# Substitutions in a nanobody against a thiamine pyrophosphate enzyme domain

The target is a thiamine pyrophosphate enzyme TPP-binding domain-containing protein from Chloroflexota.

Target sequence: MDRFEATQWLVAHLTDQPVISNLGPATGDLFVAGDRPLNFYMWGALGVTSAVGLGVALATPDRKVLILDGDGSLLMGLGTLATIADQAPKNLVHIVWDNSQWAETGGQPTHTATVADLAAIARGAGVGKALRVERLEEFQEAVRRALQEDGPWCIVARIQERGRKGFPPNEPEANLLTFRRALKSS

Starting nanobody: QVQLVESGGGLVQAGGSLRLSCAASGLTNIFAATGWFRQAPGKEREFVAAILSEDFTFYADSVKGRFTISRDNSKNTQYLQMNSLKPEDTAVYYCAASRIASWSDLEEYDYWGQGTQVTVSS

A model of the two together, with the target as the first chain:
């Protein structure tokens, strides 16, 4: 599927849900699709996006929290899946863009191109609502379910393309302040 | 060797109910998803329902609220309870299994039963 088209649809179906996005093309696509006070863009850190998203979900249990993760970033932080399963945050929706490459490092192949099945790994770590989607219609249905039903959800979306859209300003401190205020005023 | 065998198909009047069964044999612990597809005459095979775990199920929009998928792991059997049947539900129903945690993508399902006919008369 096309990640930007999926991201455009996603933003059109969000209201009060915080989104934590992985560094790289996922952040670019999210920013262009719809910059919101509730978007937090991960700058400079690979492998920690899911852990930050878990922390936000635990702190704001009364609303859904979405993670837009990369396959390479999740592979660097697989231990977080076990913590997600143990904490069992009902409001967590973990979306993983799987293109079998590390776009942040110049498109190097990831382990998902050969043997790693991130949805199977998430299930093995104890995330019961883990699945793989190949088509946009499947992604849309999985997300509609995840926004209405208890998680934690892990939706591994197979993508064919890199994002080619704009990018948020490199102002992570301003983003953090805006995001924190938006979490508190809701 | 993995085998899937459907049963419980037949003729039923509109508004009636049927329960389909799918008995699995062989190395069944490798399945990440199991489900049902159907094919009406002259149409393509379409998704009906899938189960990835006891509380993790998916349904086609045309069957939501009428059909229920379940699984009995002690018998290596999955079930499709079909209620409020309509003539448009008439099809051959296929049991399927996937090693990948996919649900509606027909190409991700590697194991298939032979099919069982369901005919819903008006």
């Amino acid at each position: 599927m096309d990640r930007f088209e999926a991201t455009q649809w996603l933003v059109a179906h969000l209201t009060d849900q915080p989104v934590i996005s992985n560094l790289g093309p996922a952040t670019g696509d999210l920013f262009v699709a719809g910059d919101r006070p509730l978007n937090f863009y991960m700058w400079g850190a690979l492998g920690v996006t899911s852990a930050v998203g878990l922390g936000v979900a635990l702190a704001t249990p009364d609303r859904k929290v979405l993670i837009l993760d990369g396959d390479g970033s999740l592979l660097m932080g697989l231990g977080t899946l076990a913590t997600i399963a143990d904490q069992a945050p009902k409001n967590l929706v973990h979306i993983v863009w799987d293109n079998s490459q590390w776009a942040e490092t110049g498109g190097q192949p990831t382990h998902t191109a050969t043997v790693a099945d991130l949805a199977a790994i998430a299930r093995g770590a104890g995330v019961g609502k883990a699945l793989r989607v190949e088509r946009l219609e499947e992604f849309q249905e999985a997300v509609r379910r995840a926004l209405q039903e208890d998680g934690p959800w892990c939706i591994v979306a197979r993508i064919q393309e890199r994002g080619r859209k704009g990018f948020p300003p490199n102002e992570p401190e301003a983003n953090l302040l805006t995001f924190r205020r938006a979490l508190k005023s809701s | 060797q993995v085998q899937l065998v459907e049963s419980g198909g037949g003729l039923v009047q509109a508004g009636g109910s049927l329960r389909l069964s799918c008995a699995a044999s062989g190395l069944t612990n490798i399945f990440a998803a199991t489900g049902w597809f159907r094919q009406a005459p002259g149409k393509e095979r379409e998704f009906v329902a899938a189960i990835l775990s006891e509380d993790f199920t998916f349904y086609a929009d045309s069957v939501k609220g009428r059909f229920t998928i379940s699984r009995d792991n002690s018998k290596n059997t999955q079930y499709l309870q079909m209620n409020s049947l309509k003539p448009e539900d008439t099809a051959v129903y296929y049991c399927a299994a996937s090693r990948i945690a996919s649900w509606s993508d027909l190409e991700e399902y590697d194991y298939w039963g032979q099919g069982t006919q369901v005919t819903v008369s008006s």

Both the structures and the effects described here are computed by a structure prediction model, not measured, and may not reflect real binding.

## Glu108Arg

The first mutant replaces Glu108, in the nanobody's third binding loop (CDR3), with arginine; residues are numbered sequentially along each chain. It is predicted to bind far better than the starting design and becomes the incumbent. Glu108 sits close to the target's Glu134, so two negative charges face each other. Arg108 instead forms a salt bridge with Glu134 and packs against it. Exchanging repulsion for attraction probably accounts for much of the gain.

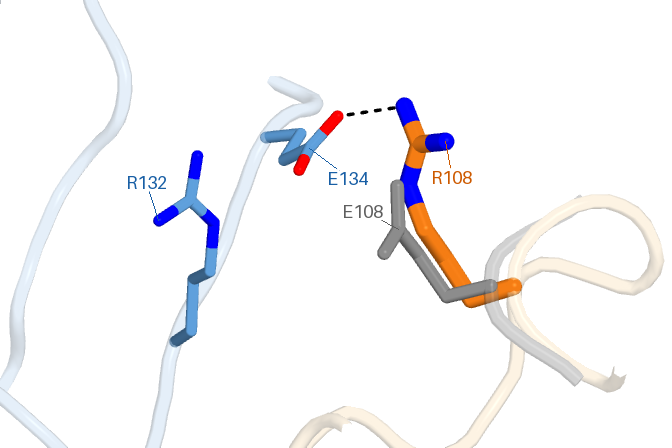
Glu108Arg near target residues Arg132 and Glu134, with the old side chain in gray, the new one in orange and the target's residues in blue. Only one of the repeated predictions is pictured each time, with dashes for its possible hydrogen bonds; some don't hold up in repeat predictions, and the text doesn't count them.

## Leu52Pro

Leu52, in the second binding loop (CDR2), becomes proline. The substitution is predicted to be severely damaging, and the incumbent stays. The backbone of Leu52 hydrogen-bonds to the target's Arg123, whereas Pro52 has no reliably predicted placement. Proline's constrained backbone may be unable to keep that bond, though the uncertain model limits the explanation.

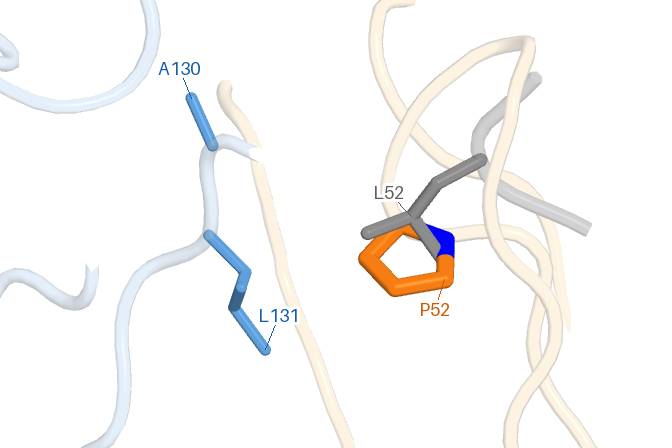
Leu52Pro near target residues Ala130 and Leu131.

## Arg108Asn

Here the newly introduced Arg108 becomes asparagine. The substitution is predicted to be tolerated, binding about as well as the incumbent, which is kept. Arg108's salt bridge and packing with the target's Glu134 give way to only slight contact from Asn108. Since a neutral polar residue does about as well, part of the benefit of replacing Glu108 may come simply from removing its negative charge.

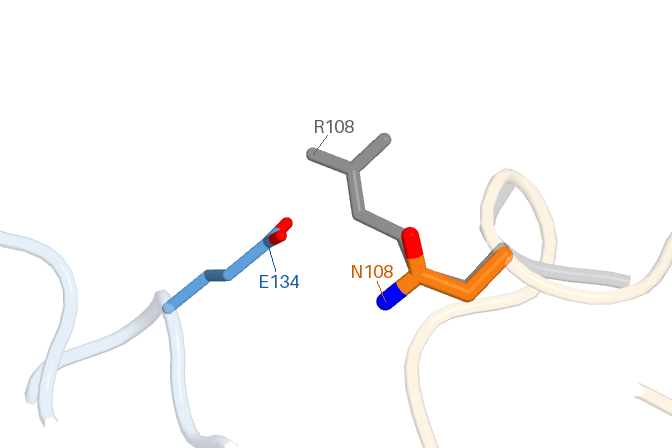
Arg108Asn beside the target's Glu134.

## Phe56Val

Phe56, in CDR2, becomes valine. This mutant is predicted to bind worse, so the incumbent remains. Phe56 packs against the target's Lys129, Leu131 and Trp153; Val56 keeps only the contact with Lys129. Nearby, the binder's Phe58 gains packing on Glu141 but loses it on Arg145. The smaller, non-aromatic side chain probably covers too little of this largely hydrophobic patch.

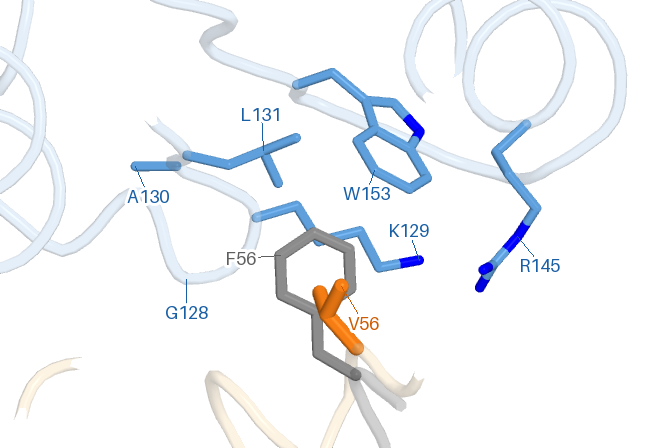
Phe56Val among target residues Lys129, Leu131 and Trp153.

## Ser104Lys

In CDR3, Ser104 becomes lysine. The result is predicted to be neutral, and the incumbent is retained. Ser104 hydrogen-bonds to the target's Arg135 and Glu138. Lys104 gives up those bonds for salt bridges with Glu137 and Glu141, but elsewhere the binder's Lys64 loses its own salt bridge with Glu141, and Phe58 its packing on Leu131. New charge pairing seems to be offset by these losses.

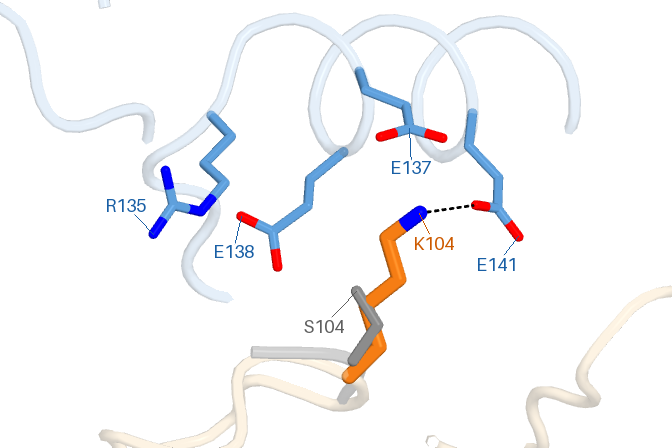
Ser104Lys near target residues Arg135, Glu137, Glu138 and Glu141.

## Ala101Pro

Ala101, also in CDR3, becomes proline. The incumbent and this mutant are predicted to bind about equally well, so no change is carried forward. Pro101 retains the backbone-to-backbone hydrogen bond with the target's Arg132 and adds packing on Ala119, Ala120, Ala130 and Leu131. A compact, nonpolar side chain suits these neighbors, but the contacts do not show why the extra packing brings no predicted gain.

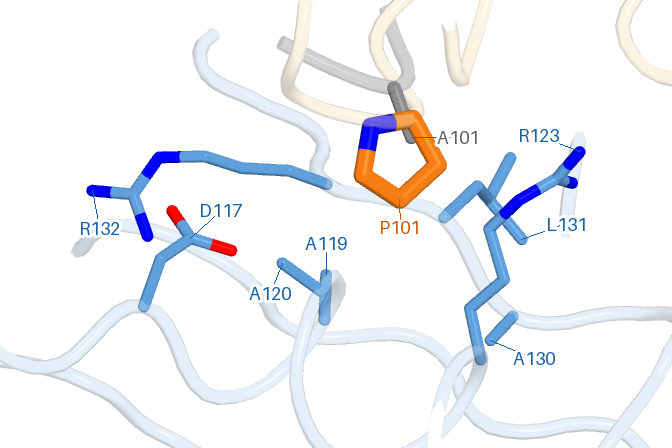
Ala101Pro near target residues Ala119, Ala120, Ala130, Leu131 and Arg132.

## Asp105Asn

Asp105, in CDR3, becomes asparagine, a near match in size without the negative charge. The substitution is predicted to be advantageous and is carried forward alongside Arg108. Asp105 lies close to the target's Glu134 and Glu138, both of like charge. Asn105 instead hydrogen-bonds to Glu134. Relief of the repulsion is the likeliest reason, perhaps helped by the new bond.

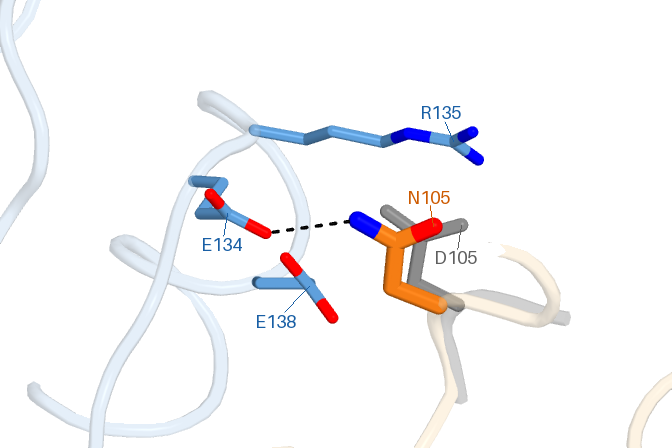
Asp105Asn facing target residues Glu134, Arg135 and Glu138.

## Ser53Pro

The next mutant places proline at Ser53 in CDR2. It is a far poorer predicted binder than the incumbent, which stays. Yet the contacts appear to increase: Ser53 makes only slight contact with the target's Gly128, while Pro53 packs against Arg123, and the binder's Glu54, Phe58 and Ser104 all gain contacts. These changes do not explain the loss; proline's restriction of the loop backbone is one possibility.

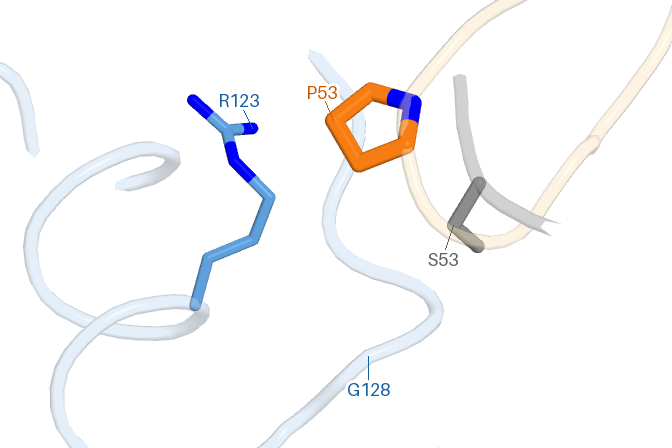
Ser53Pro near target residues Arg123 and Gly128.

## Asn105Trp

Asn105, now part of the incumbent, becomes tryptophan. This is predicted to impair binding, and asparagine is kept. The hydrogen bond to the target's Glu134 disappears, replaced by packing of Trp105 on Glu134 and Arg135. A large aromatic ring is probably a poor match for such a charged, polar surface.

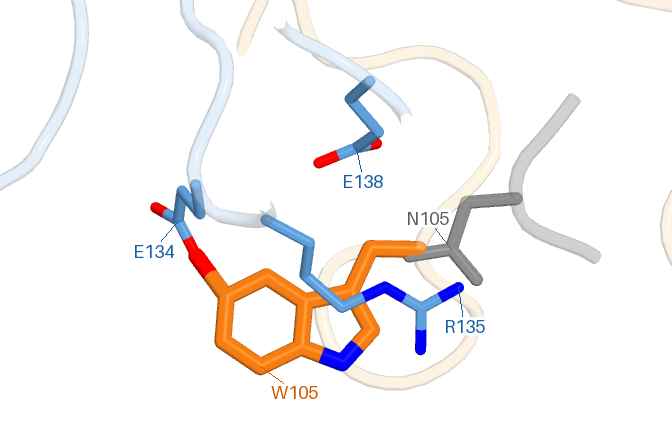
Asn105Trp near target residues Glu134, Arg135 and Glu138.

## Ala101Glu

Position 101 is revisited, this time with glutamate. The mutant is predicted to bind far worse, and the incumbent keeps Ala101. Alanine packs on the target's Leu131 and shares a backbone-to-backbone hydrogen bond with Arg132; the placement of Glu101 is not predicted with confidence. Because proline is tolerated here, the trouble probably lies in glutamate's charge or its longer side chain, both ill-suited to hydrophobic surroundings.

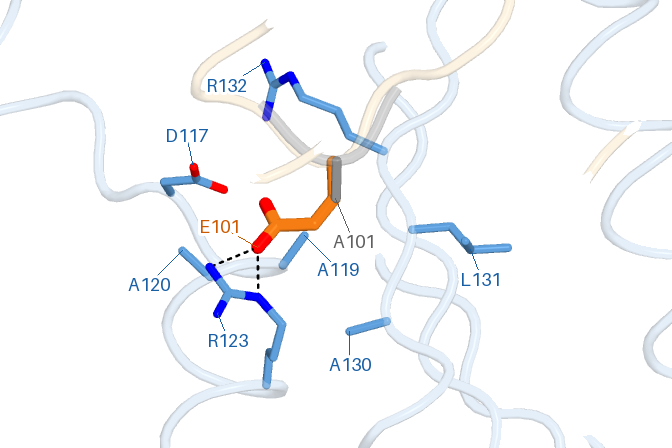
Ala101Glu near target residues Ala119, Ala120, Ala130, Leu131 and Arg132.

## Ser102Lys

Ser102, in CDR3, becomes lysine. Despite the acidic residues nearby, the substitution is predicted to be highly damaging and is not kept. Ser102 makes only slight contact with the target's Arg132 and Glu138, while Lys102 forms a salt bridge with Glu134. At the same time, Asn105 loses its hydrogen bond to Glu134 and Arg108 its packing there. The long, charged newcomer may disturb contacts already centered on that glutamate.

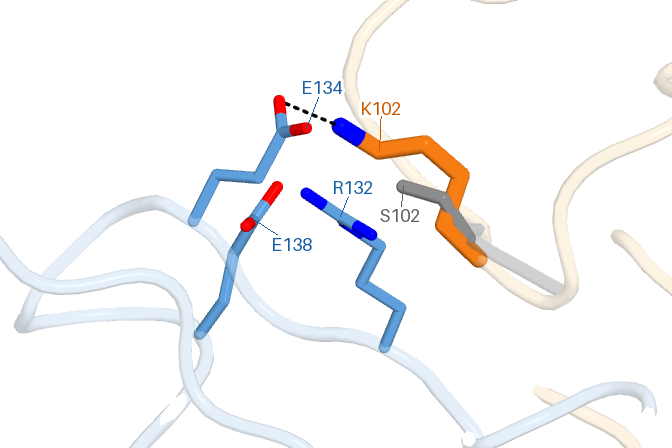
Ser102Lys near target residues Arg132, Glu134 and Glu138.

## Asn105Val

Valine now replaces Asn105. It is predicted to be tolerated, with binding about level with the incumbent, and asparagine stays. Val105 loses the hydrogen bond to the target's Glu134 but packs on Arg135, while the backbone of Ser104 gains a hydrogen bond to Glu138. The side-chain hydrogen bond therefore seems dispensable, which makes tryptophan's size a more likely cause of its poorer result than the loss of that bond.

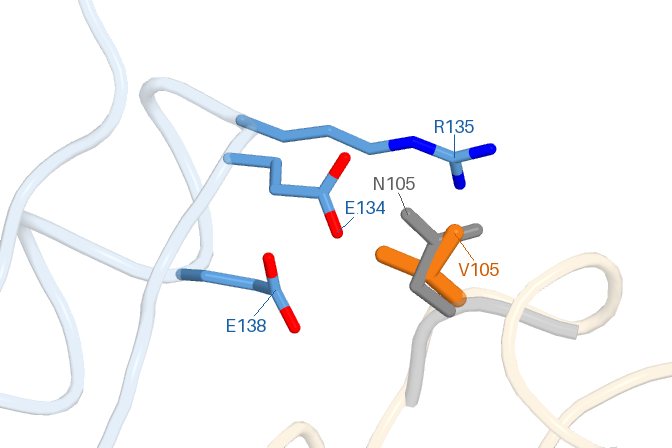
Asn105Val near target residues Glu134, Arg135 and Glu138.

## Ala32Trp

Ala32, in the first binding loop (CDR1), becomes tryptophan. The mutant is a poorer predicted binder, and the incumbent is unchanged. Ala32 makes only slight contact with the target's Arg123, and Trp32 finds no steady contact at all, although the backbone of Ser104 gains a hydrogen bond to Glu138. A bulky side chain without a settled partner offers no evident benefit, but the contacts do not explain the loss.

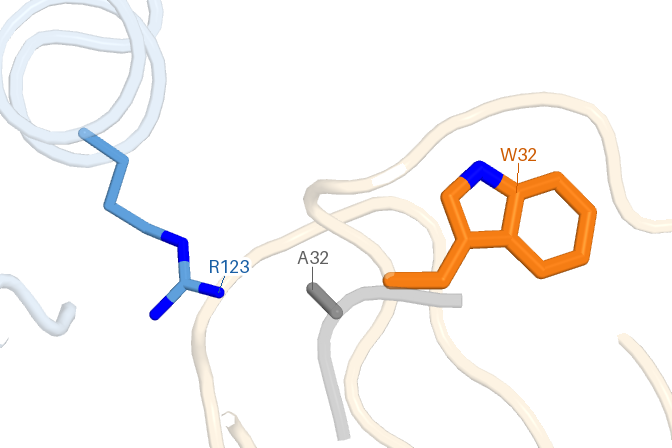
Ala32Trp near the target's Arg123.

## Trp103Phe

Trp103, in CDR3, becomes phenylalanine, a smaller aromatic residue. This mutant is predicted to bind better than the incumbent and replaces it, joining Arg108 and Asn105. Trp103 packs on the target's Leu131, Val133, Glu138 and Glu141; Phe103 keeps all of these except Val133. The contact list alone does not explain the improvement, though the smaller ring may fit the site with less strain.

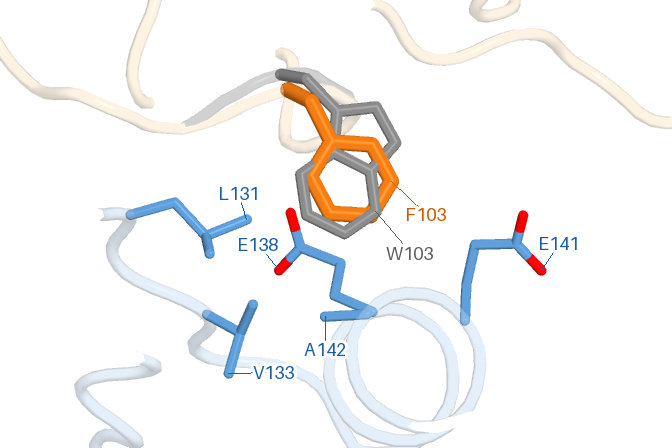
Trp103Phe near target residues Leu131, Val133, Glu138 and Glu141.

## Leu52Pro, with Phe103 and Asn105 in place

Leu52Pro returns in the updated incumbent. It is again predicted to be severely damaging, and leucine stays. This time Pro52 makes slight contact with the target's Arg123, Ala130 and Leu131, but the backbone hydrogen bond to Arg123 is gone. Ser53, Asp55 and Phe58 gain contacts without rescuing the mutant. Loss of the backbone bond, or proline's rigidity, remains a plausible reason.

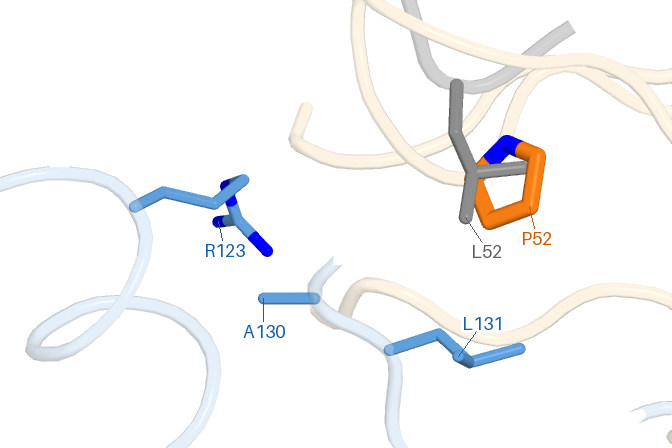
Leu52Pro in the updated design, near target residues Arg123, Ala130 and Leu131.

## Phe103Tyr

Phe103 becomes tyrosine, which adds a hydroxyl group to the ring. The change is predicted to make little difference, and the incumbent keeps phenylalanine. Tyr103 still packs on the target's Leu131 and Glu138 and hydrogen-bonds to the backbone of Glu138, but no longer packs on Glu141. The gain and the loss may roughly cancel.

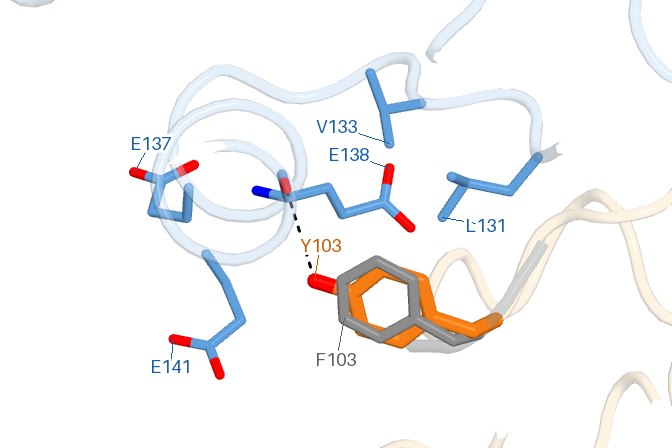
Phe103Tyr near target residues Leu131, Glu138 and Glu141.

## Arg108Asn, with Phe103 and Asn105 in place

Arg108Asn is also tried again in the updated design. It is once more predicted to be tolerated, and arginine is retained. Asn108 replaces the salt bridge and packing on the target's Glu134 with a hydrogen bond to the same residue. A neutral polar group apparently remains an adequate partner for this glutamate.

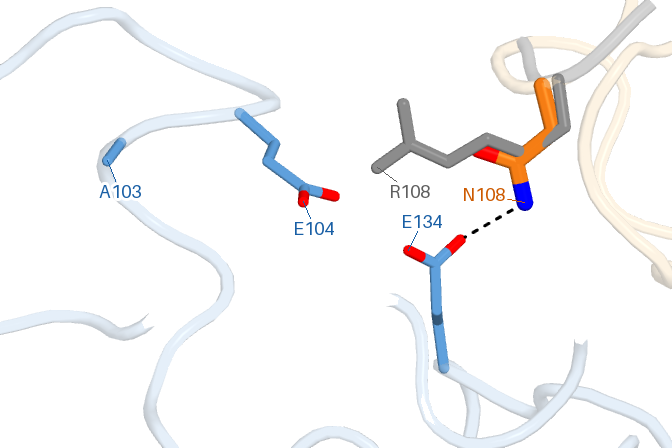
Arg108Asn in the updated design, near the target's Glu134.

## Arg108Phe

The last mutant puts phenylalanine at position 108. It is predicted to bind worse, leaving the incumbent in place. Phe108 packs on the target's Arg132 and Glu134 but gives up the salt bridge with Glu134, and Asn105 loses its hydrogen bond to that residue. A nonpolar ring probably serves this charged site less well than arginine or asparagine.

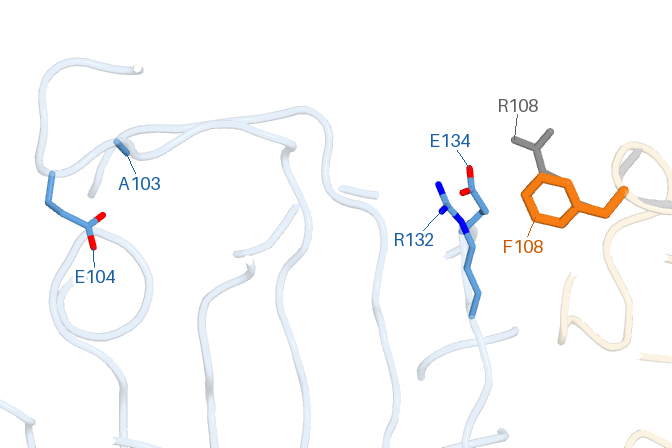
Arg108Phe near target residues Arg132 and Glu134.

## The final design

The best predicted design combines Glu108Arg, Asp105Asn and Trp103Phe, and is predicted to bind far better than the starting nanobody.

Final nanobody: QVQLVESGGGLVQAGGSLRLSCAASGLTNIFAATGWFRQAPGKEREFVAAILSEDFTFYADSVKGRFTISRDNSKNTQYLQMNSLKPEDTAVYYCAASRIASFSNLERYDYWGQGTQVTVSS

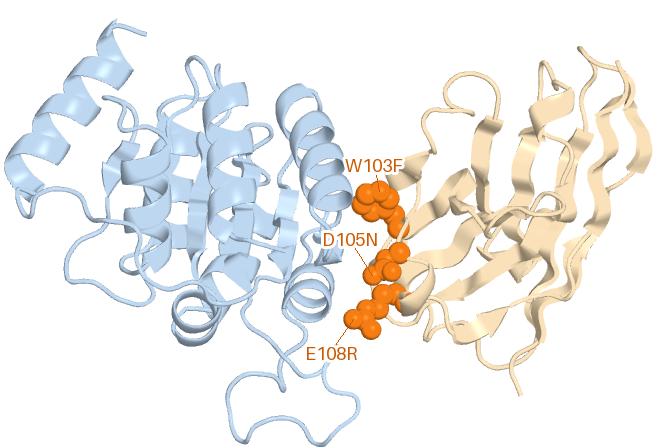
The whole final complex, with the target in pale blue, the nanobody in pale orange and the side chains that differ from the start as orange spheres.

## What this target wants from a binder

The predictions favor a CDR3 that respects the target's acidic surface around Glu134 and Glu138. Position 108 favors a positive or neutral polar side chain: arginine is far better than glutamate, asparagine holds level with arginine, and phenylalanine is worse. Position 105 favors a neutral side chain of modest size, with asparagine better than aspartate, valine comparable and tryptophan worse. Positive charge is not welcome everywhere, however: lysine is neutral at 104 but very damaging at 102.

Nearer Leu131, position 103 favors a single-ring aromatic, either phenylalanine or tyrosine, and position 101 a small, nonpolar residue such as alanine or proline, but not glutamate.

In CDR2, Phe56 is best left as a large aromatic over Lys129, Leu131 and Trp153, judging from the valine mutant alone. Prolines at 52 and 53 are best avoided, and the backbone bond from Leu52 to Arg123 looks worth preserving. Tryptophan at 32 in CDR1 is also disfavored, for reasons that remain unclear. Phe58, which packs on Leu131, Arg145 and Trp153, and Lys64, which forms a salt bridge with Glu141, appear to support the interface, but neither is tested by substitution.